Side-chain replacements in an antibody Fv against a PIN domain-containing protein

The target was a PIN domain-containing protein from unclassified Bacteroidota.

Target sequence: MKLLLDTQAFIWFSENDKSLSQKIKNEIEDTDNLIMVSIASLWEMTIKMGLGKLKLSCDIEKMIEKLYQNGFELLTILPDHLIKLSTLNLFHRNPFDRIIISQGLYENIRIISSDPIFDEYGVRRVWY

Starting Fv, numbered sequentially along each chain: VH: QVQLQQSGADLVRPGASVKLSCTASGFIYTSYLIHWVKQRPEQGLEWIGRIILGRGAAKYAPKFQDKATLTADTSSNTAYLQLSSLTSEDTAVYYCGRISSYDSWGQGTTLTVSS VL: DIVMTQSQKLMSTSVGDRVSITCKASQIVGNYLAWYQQKPGQSPKPLIYLAKYRYTGVPDRFTGSGSGTDFTLTINNVQSDDLADYFCLQDWTARLTFGAGTKLELK

Predicted starting complex, target first:
């Protein structure tokens, strides 16, 4: 099945962080699953790394390389994603999360996210 | 964009094995996920499977599970399709490709199985 | 497996005409439908992804429409260079399936 990672889930997976349960890690590594990462996540990470608010084991270029080497697909932002975003209620203020949520809703894709606020938007959230 | 260069045409005898190659070149910011597709004369396209070059992880269509073996050499960005126990039904053009929003296809490899 | 049906096997047309090629999925595939062009002796060339978005370099006369199970590739102002086979593909599932193709020929 298709699974969209939110920014935090992508970071935790890329850093082999224990905040991802083994069950979630197994879902991401399952070859029956098609894993997607939004360009909005890379944009958010780039901003936070540039501000010194996010420290990773490698730079953004190597993170992108790892994304593709794992067989993940980069989900770009299409006009229909922005149209969907324009209809969303403001349940929280994170603009990157809201774009990722819009992509999940428009594409009818489940989102791996630890943040229960995603449920308020009606996405199919996966977290164990 | 990524360019996929496939190995040349091959003529083999029934019962033999063959190993076809597909080498990726170009921009590194593209998917390392390579699909393999079979096209017999006057027949449609059949998905064989796919491999993740960076991990060597492969997935197969059930029809090809006992026929095909997908491998990868990450150092050369090359995917391989090995076909075993060849019969005349394996005579086809074999394509490798990235099949997604940014896809590209190799030029195809013609395999002929003949006595 | 999801069966992709292209009911039109062969279509004859003239330069300047508008042609519509259909594709039906046996199950809902959402928007995960692509269109390819294949000329004799060549590999498939991508035209449309996500049912309606053109790949870079594809002329505006090619348009895709539909969602769910019913999809259409429309070629406006057909050119002689458009003589080819046209296939749909679903990539909603990990196991890709293709339509049998529609051959477009000029009168």
């Amino acid at each position: 099945m298709k699974l969209l990672l939110d920014t935090q889930a992508f970071i935790w997976f890329s850093e082999n962080d224990k905040s991802l349960s083994q069950k979630i890690k197994n879902e991401i590594e399952d070859t029956d699953n098609l894993i997607m990462v939004s360009i909005a996540s890379l944009w958010e990470m780039t901003i936070k790394m540039g501000l010194g608010k996010l420290k990773l084991s490698c730079d953004i270029e190597k993170m992108i390389e790892k994304l593709y080497q794992n067989g993940f697909e980069l989900l770009t932002i299409l006009p229909d994603h922005l149209i969907k975003l324009s209809t969303l209620n403001l349940f929280h203020r994170n603009p990157f999360d809201r774009i990722i949520i819009s992509q999940g809703l428009y594409e009818n894709i489940r989102i791996i996210s630890s943040d229960p606020i995603f449920d308020e938007y009606g996405v199919r959230r996966v977290w164990y | 964009q990524v360019q996929l260069q496939q190995s040349g045409a091959d003529l083999v005898r029934p019962g033999a094995s063959v190993k076809l190659s597909c080498t990726a070149s170009g921009f590194i910011y593209t998917s390392y996920l390579i699909h393999w597709v079979k096209q017999r004369p006057e027949q449609g396209l059949e998905w064989i499977g796919r491999i993740i070059l960076g991990r060597g992880a492969a997935k197969y269509a059930p029809k090809f599970q006992d026929k095909a073996t997908l491998t990868a050499d990450t150092s050369s960005n090359t995917a391989y399709l090995q076909l075993s126990s060849l019969t005349s039904e394996d005579t086809a053009v074999y394509y490798c490709g990235r099949i997604s929003s940014y896809d590209s296809w190799g030029q195809g490899t013609t395999l002929t199985v003949s006595s | 497996d999801i069966v992709m049906t292209q009911s039109q096997k062969l279509m004859s047309t003239s330069v300047g005409d508008r042609v519509s090629i259909t594709c039906k999925a046996s199950q809902i595939v959402g928007n995960y439908l692509a269109w390819y062009q294949q000329k004799p002796g060549q590999s498939p060339k991508p035209l449309i992804y996500l049912a309606k978005y053109r790949y870079t370099g594809v002329p505006d006369r090619f348009t895709g429409s539909g969602s769910g199970t019913d999809f259409t590739l429309t070629i406006n102002n057909v050119q002689s260079d458009d003589l080819a086979d046209y296939f749909c593909l679903q990539d909603w599932t990990a196991r890709l399936t293709f339509g049998a193709g529609t051959k477009l020929e000029l009168k």

Every structure described here, and every gain, loss or lack of change in affinity, was computed rather than measured.

1. VH I52Y, in CDR-H2, gave a much lower predicted affinity than the starting Fv, which remained the working design. Isoleucine had rested against target G71, whereas the mutant could not be placed reliably on the target. Glycine lets a partner come close to the backbone, and there may have been no room for a phenol ring.

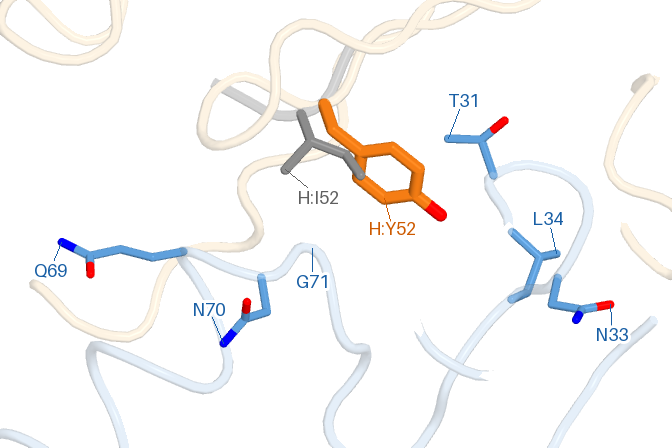
VH I52Y near target T31, N70 and G71, with the old side chain in gray, the new one in orange and target residues in blue. In every panel, a dashed line is a polar contact in that particular model; the text goes by what most predictions agree on, which may be fewer bonds.

2. VH Y32I, in CDR-H1, was expected to reduce affinity greatly and was discarded. Tyrosine had lain against target Y68 and Q69, and with isoleucine no dependable binding mode emerged. A shorter, beta-branched side chain probably could not reach the same surface.

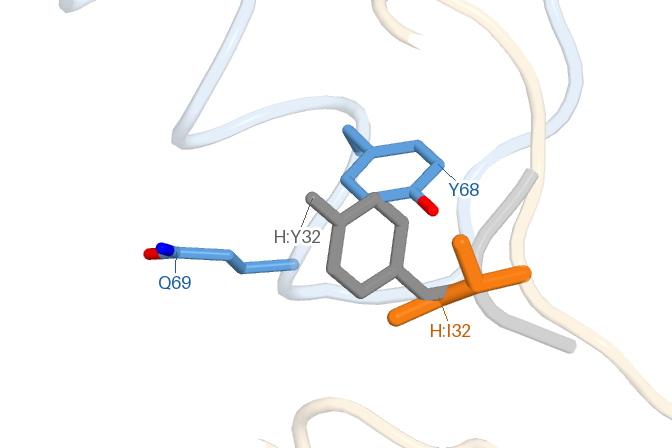
VH Y32I beside target Y68 and Q69.

3. VL Y32F, in CDR-L1, left predicted affinity about the same and was not kept. The ring retained its contacts with target K2, E107 and I109 and added M36, but the hydrogen bond to E107 disappeared with the hydroxyl. VL N31 bonded to that glutamate instead, and VH K59 packed against target D32, which may have offset the loss.

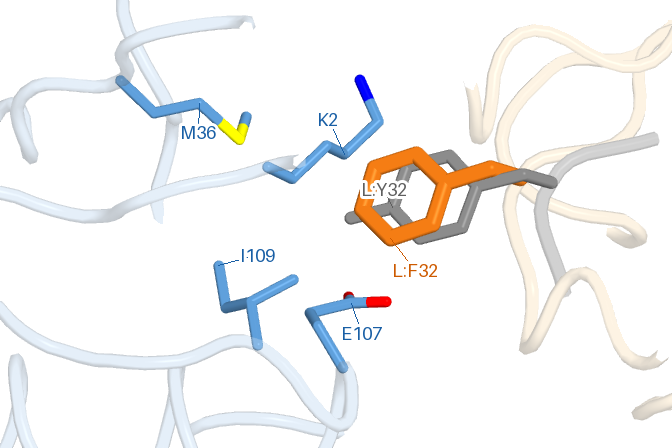
VL Y32F among target K2, M36, E107 and I109.

4. VH I28P, in CDR-H1, was expected to hurt and was set aside. Isoleucine had only grazed target Y68, and proline made no lasting contact. So small a loss hardly explained the result, although proline may have constrained the loop unfavorably next to VH Y29.

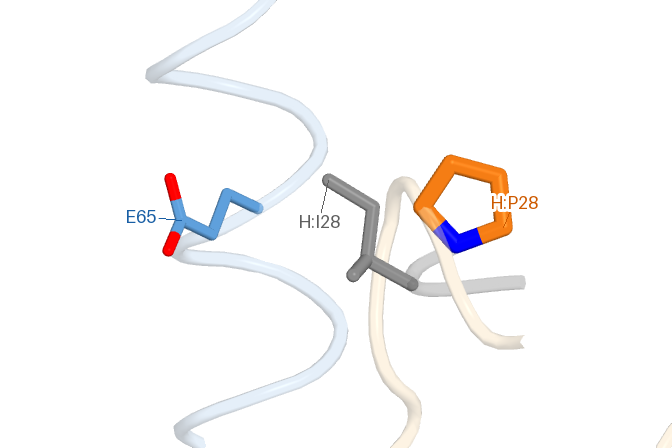
VH I28P with target E65.

5. With VH Y29F, in CDR-H1, predicted affinity was far lower, so tyrosine stayed. It had packed against target I64 and made a backbone hydrogen bond with target Y68, while the mutant's placement was uncertain. Phenylalanine could in principle have made both contacts. Later models showed VH Y29 hydrogen-bonded to target E61, suggesting a role for the hydroxyl.

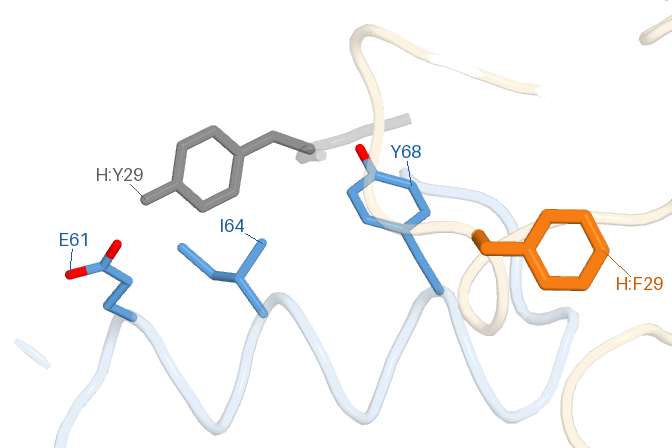
VH Y29F laid onto the working design's pose, with target E61, I64 and Y68.

6. VH A57T, in CDR-H2, was predicted to be neutral and was not adopted. Alanine had brushed target T31, and threonine found no consistent partner. Although VH K59 gained packing against target D32, the replaced position itself seemed peripheral.

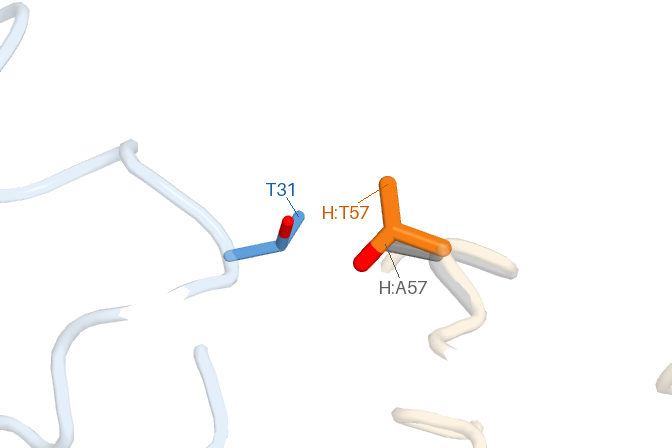
VH A57T near target T31.

7. VL K52N, in CDR-L2, was expected to reduce affinity and was dropped. Lysine had formed a salt bridge with target D80, and the mutant gave no trustworthy model of the complex. Asparagine presumably lacked both the charge and the reach to pair with that carboxylate.

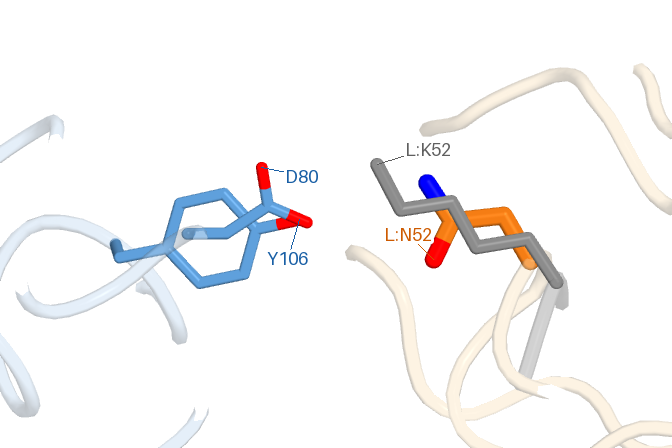
VL K52N with target D80 and Y106.

8. VL Y53F, also in CDR-L2, lowered predicted affinity, and the working design stood. Tyrosine had leaned on target L78 and hydrogen-bonded to target D80. With phenylalanine, the orientation of the Fv was in doubt. Since only the hydroxyl was removed, its bond to the aspartate probably mattered.

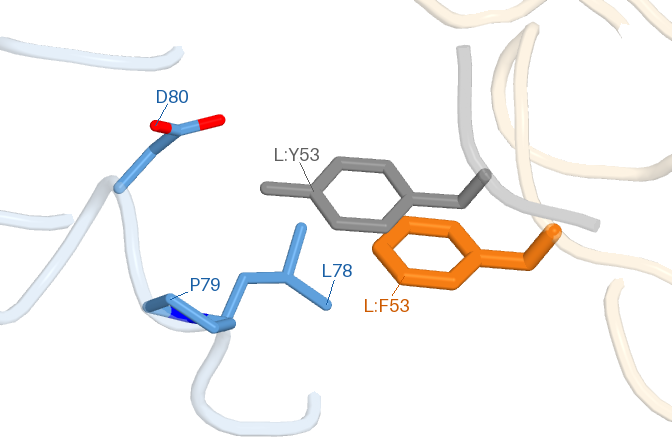
VL Y53F beside target L78, P79 and D80.

9. VH R55N, in CDR-H2, was expected to hurt severely and was rejected. Arginine had hydrogen-bonded to the backbone of target E29 while lying against target N70. The mutant could not be positioned with confidence, and asparagine was probably too short to span both sites.

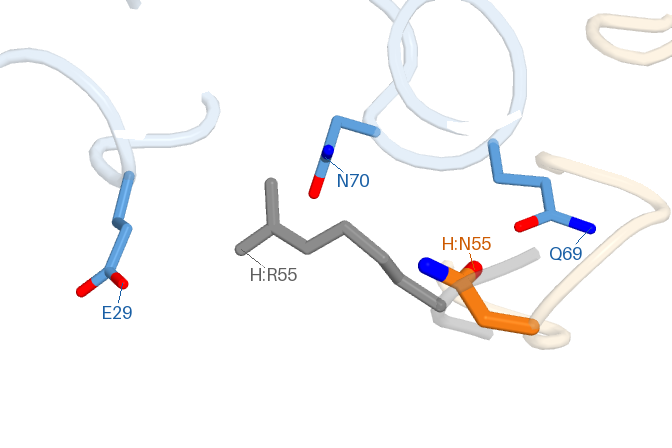
VH R55N with target E29, Q69 and N70.

10. VH Y32R gave a much higher predicted affinity, and this mutant became the working design. Arginine kept the contact with target Y68 but gave up Q69. Elsewhere, VH K59 gained packing against target D32, and VH S100 lost its hydrogen bond to target E73. These exchanges did not account for so large a gain. Unlike isoleucine, arginine may have combined enough length to reach the target's ring with a charge suited to the acidic residues nearby.

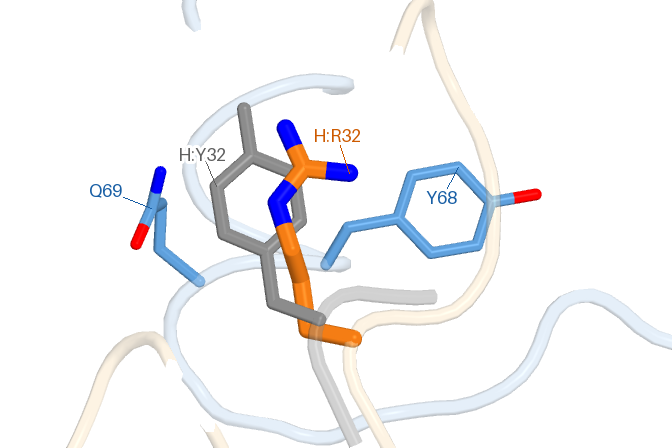
VH Y32R beside target Y68 and Q69.

11. VH G54A, in CDR-H2, made no appreciable difference to predicted affinity and was not retained. The added methyl group turned a glancing contact with target Q69 into packing. It was evidently accommodated, but a little nonpolar surface against a polar residue seemed to offer no advantage.

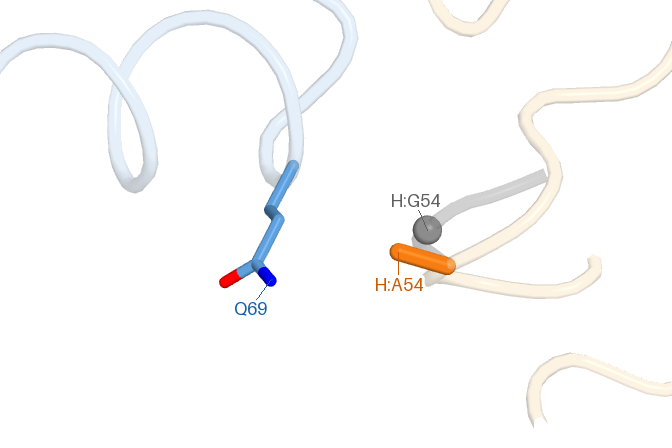
VH G54A next to target Q69.

12. Predicted affinity was lower with VH S31V, in CDR-H1, so serine remained. In the working design it had hydrogen-bonded to target E73, which the valine side chain could not do. Neighboring contacts also shifted: VH T30 met target Y68 and VH R32 met target G71 and E73, while VH Y29 lost its hold on target E61 and I64. The new packing apparently did not repay these losses.

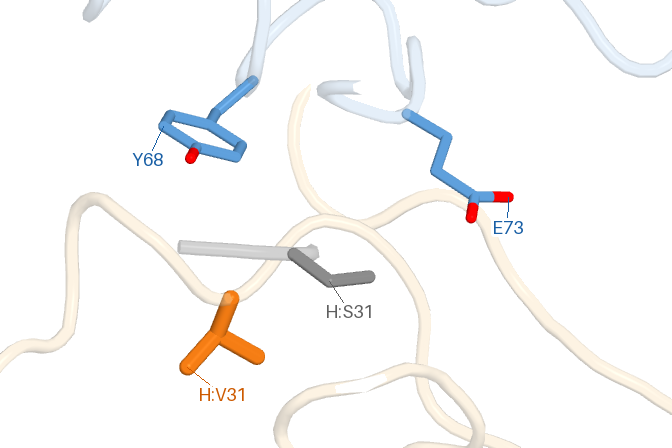
VH S31V with target Y68 and E73.

13. VL N31L, in CDR-L1, was expected to enhance affinity and joined VH Y32R in the working design. Asparagine had scarcely reached target Y106, whereas leucine settled against it. Covering an aromatic residue with a nonpolar side chain was a plausible source of the gain, perhaps aided by a new hydrogen bond from VL Y53 to the backbone of target D80.

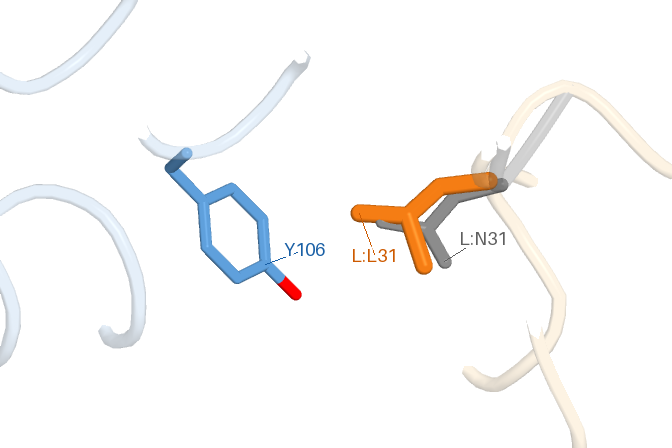
VL N31L beside target Y106.

14. VL R95P, in CDR-L3, was expected to help and was carried into the working design. Neither residue made sustained contact with the target, so the effect was presumably indirect, perhaps through a stiffer loop. VH R32 gained a salt bridge with target E65. Meanwhile, VH R55 lost a hydrogen bond to the backbone of target N70, and VL W92 lost its packing against target I109.

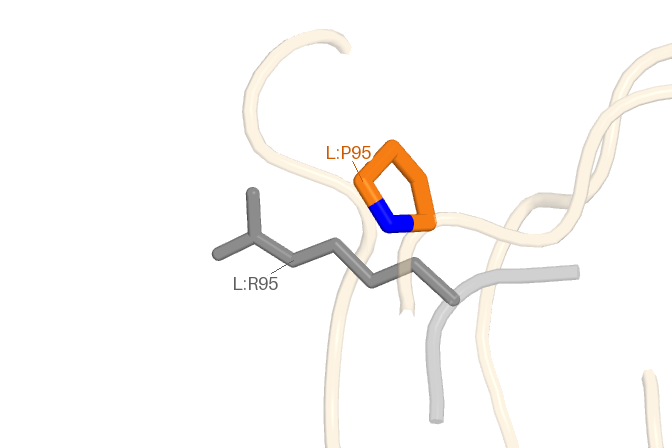
VL R95P, with no target residue close enough to be drawn.

15. VL Y49E, a framework replacement, was expected to reduce affinity and was abandoned. Tyrosine had made marginal contact with target L78, and glutamate made none that persisted. The contacts explained little, but an added negative charge may have been unfavorable near a surface bearing target D80.

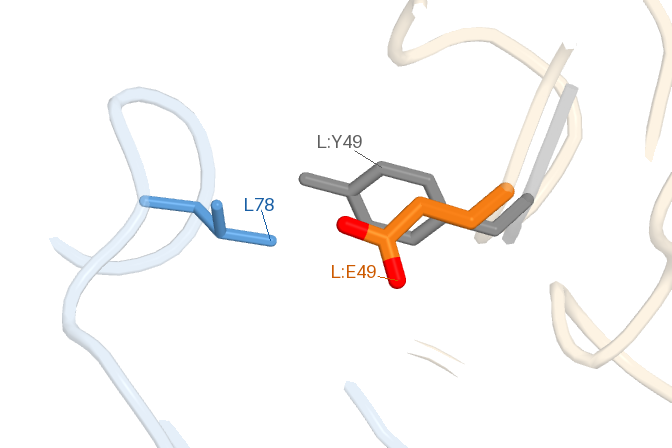
VL Y49E near target L78.

16. VH I28R left predicted affinity essentially unchanged and was not taken forward. Isoleucine had no regular target partner in the working design, while arginine formed a salt bridge with target E61. VL W92 also regained target I109, but the bridge between VH R32 and target E65 was lost. One ion pair appeared to have been traded for another.

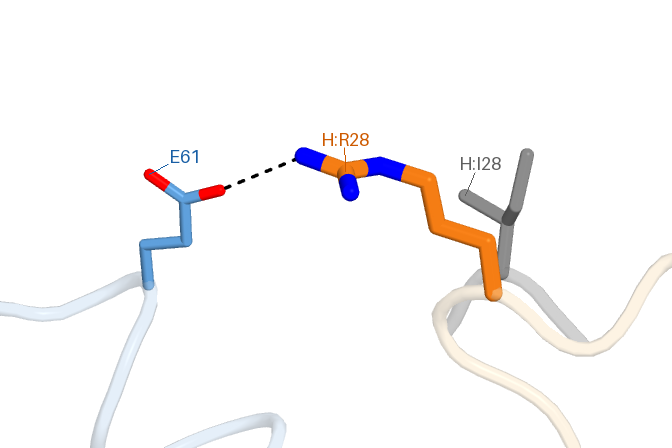
VH I28R with target E61.

The best design carried VH Y32R, VL N31L and VL R95P, and its predicted affinity was far higher than that of the starting Fv. Its interface was modelled with confidence.

Final Fv: VH: QVQLQQSGADLVRPGASVKLSCTASGFIYTSRLIHWVKQRPEQGLEWIGRIILGRGAAKYAPKFQDKATLTADTSSNTAYLQLSSLTSEDTAVYYCGRISSYDSWGQGTTLTVSS VL: DIVMTQSQKLMSTSVGDRVSITCKASQIVGLYLAWYQQKPGQSPKPLIYLAKYRYTGVPDRFTGSGSGTDFTLTINNVQSDDLADYFCLQDWTAPLTFGAGTKLELK

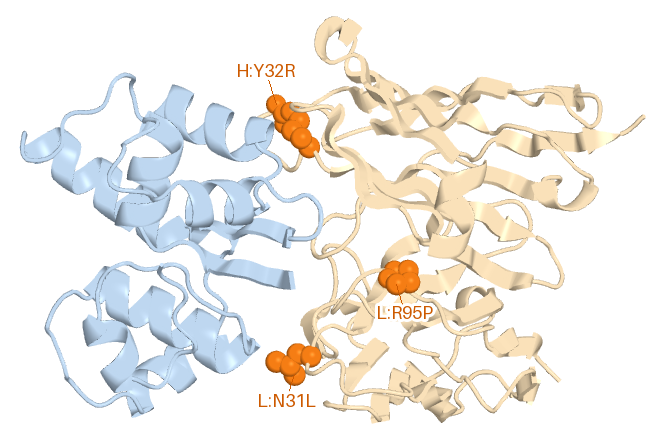
The whole final complex, with the target in pale blue, the Fv in pale orange and the side chains that differ from the start as orange spheres.

The predictions favored a binder that met this target's acidic residues with positive charges and hydroxyl groups. In CDR-H1, that meant tyrosine at VH 29 for target E61 and I64, serine at VH 31 for target E73, and a long, basic side chain at VH 32 for target E65 and Y68. In CDR-H2, they favored compact VH I52 against target G71 and long VH R55 reaching target E29 and N70. Several untested residues also contributed contacts, including VH K59 with target D32 and VL D91 and W92 with target K2.

On VL, the models preferred K52 and Y53 together at target D80, a nonpolar side chain at VL 31 against target Y106, and proline at VL 95. Either tyrosine or phenylalanine served at VL 32.

The predictions argued against a bulky ring at VH 52, shorter side chains at VH 32, VH 55 or VL 52, and loss of the hydroxyl at VH 29, VH 31 or VL 53. Proline at VH 28 and glutamate at VL 49 were also disfavored, and an added contact at VH 28 or VH 54 was not enough to raise predicted affinity.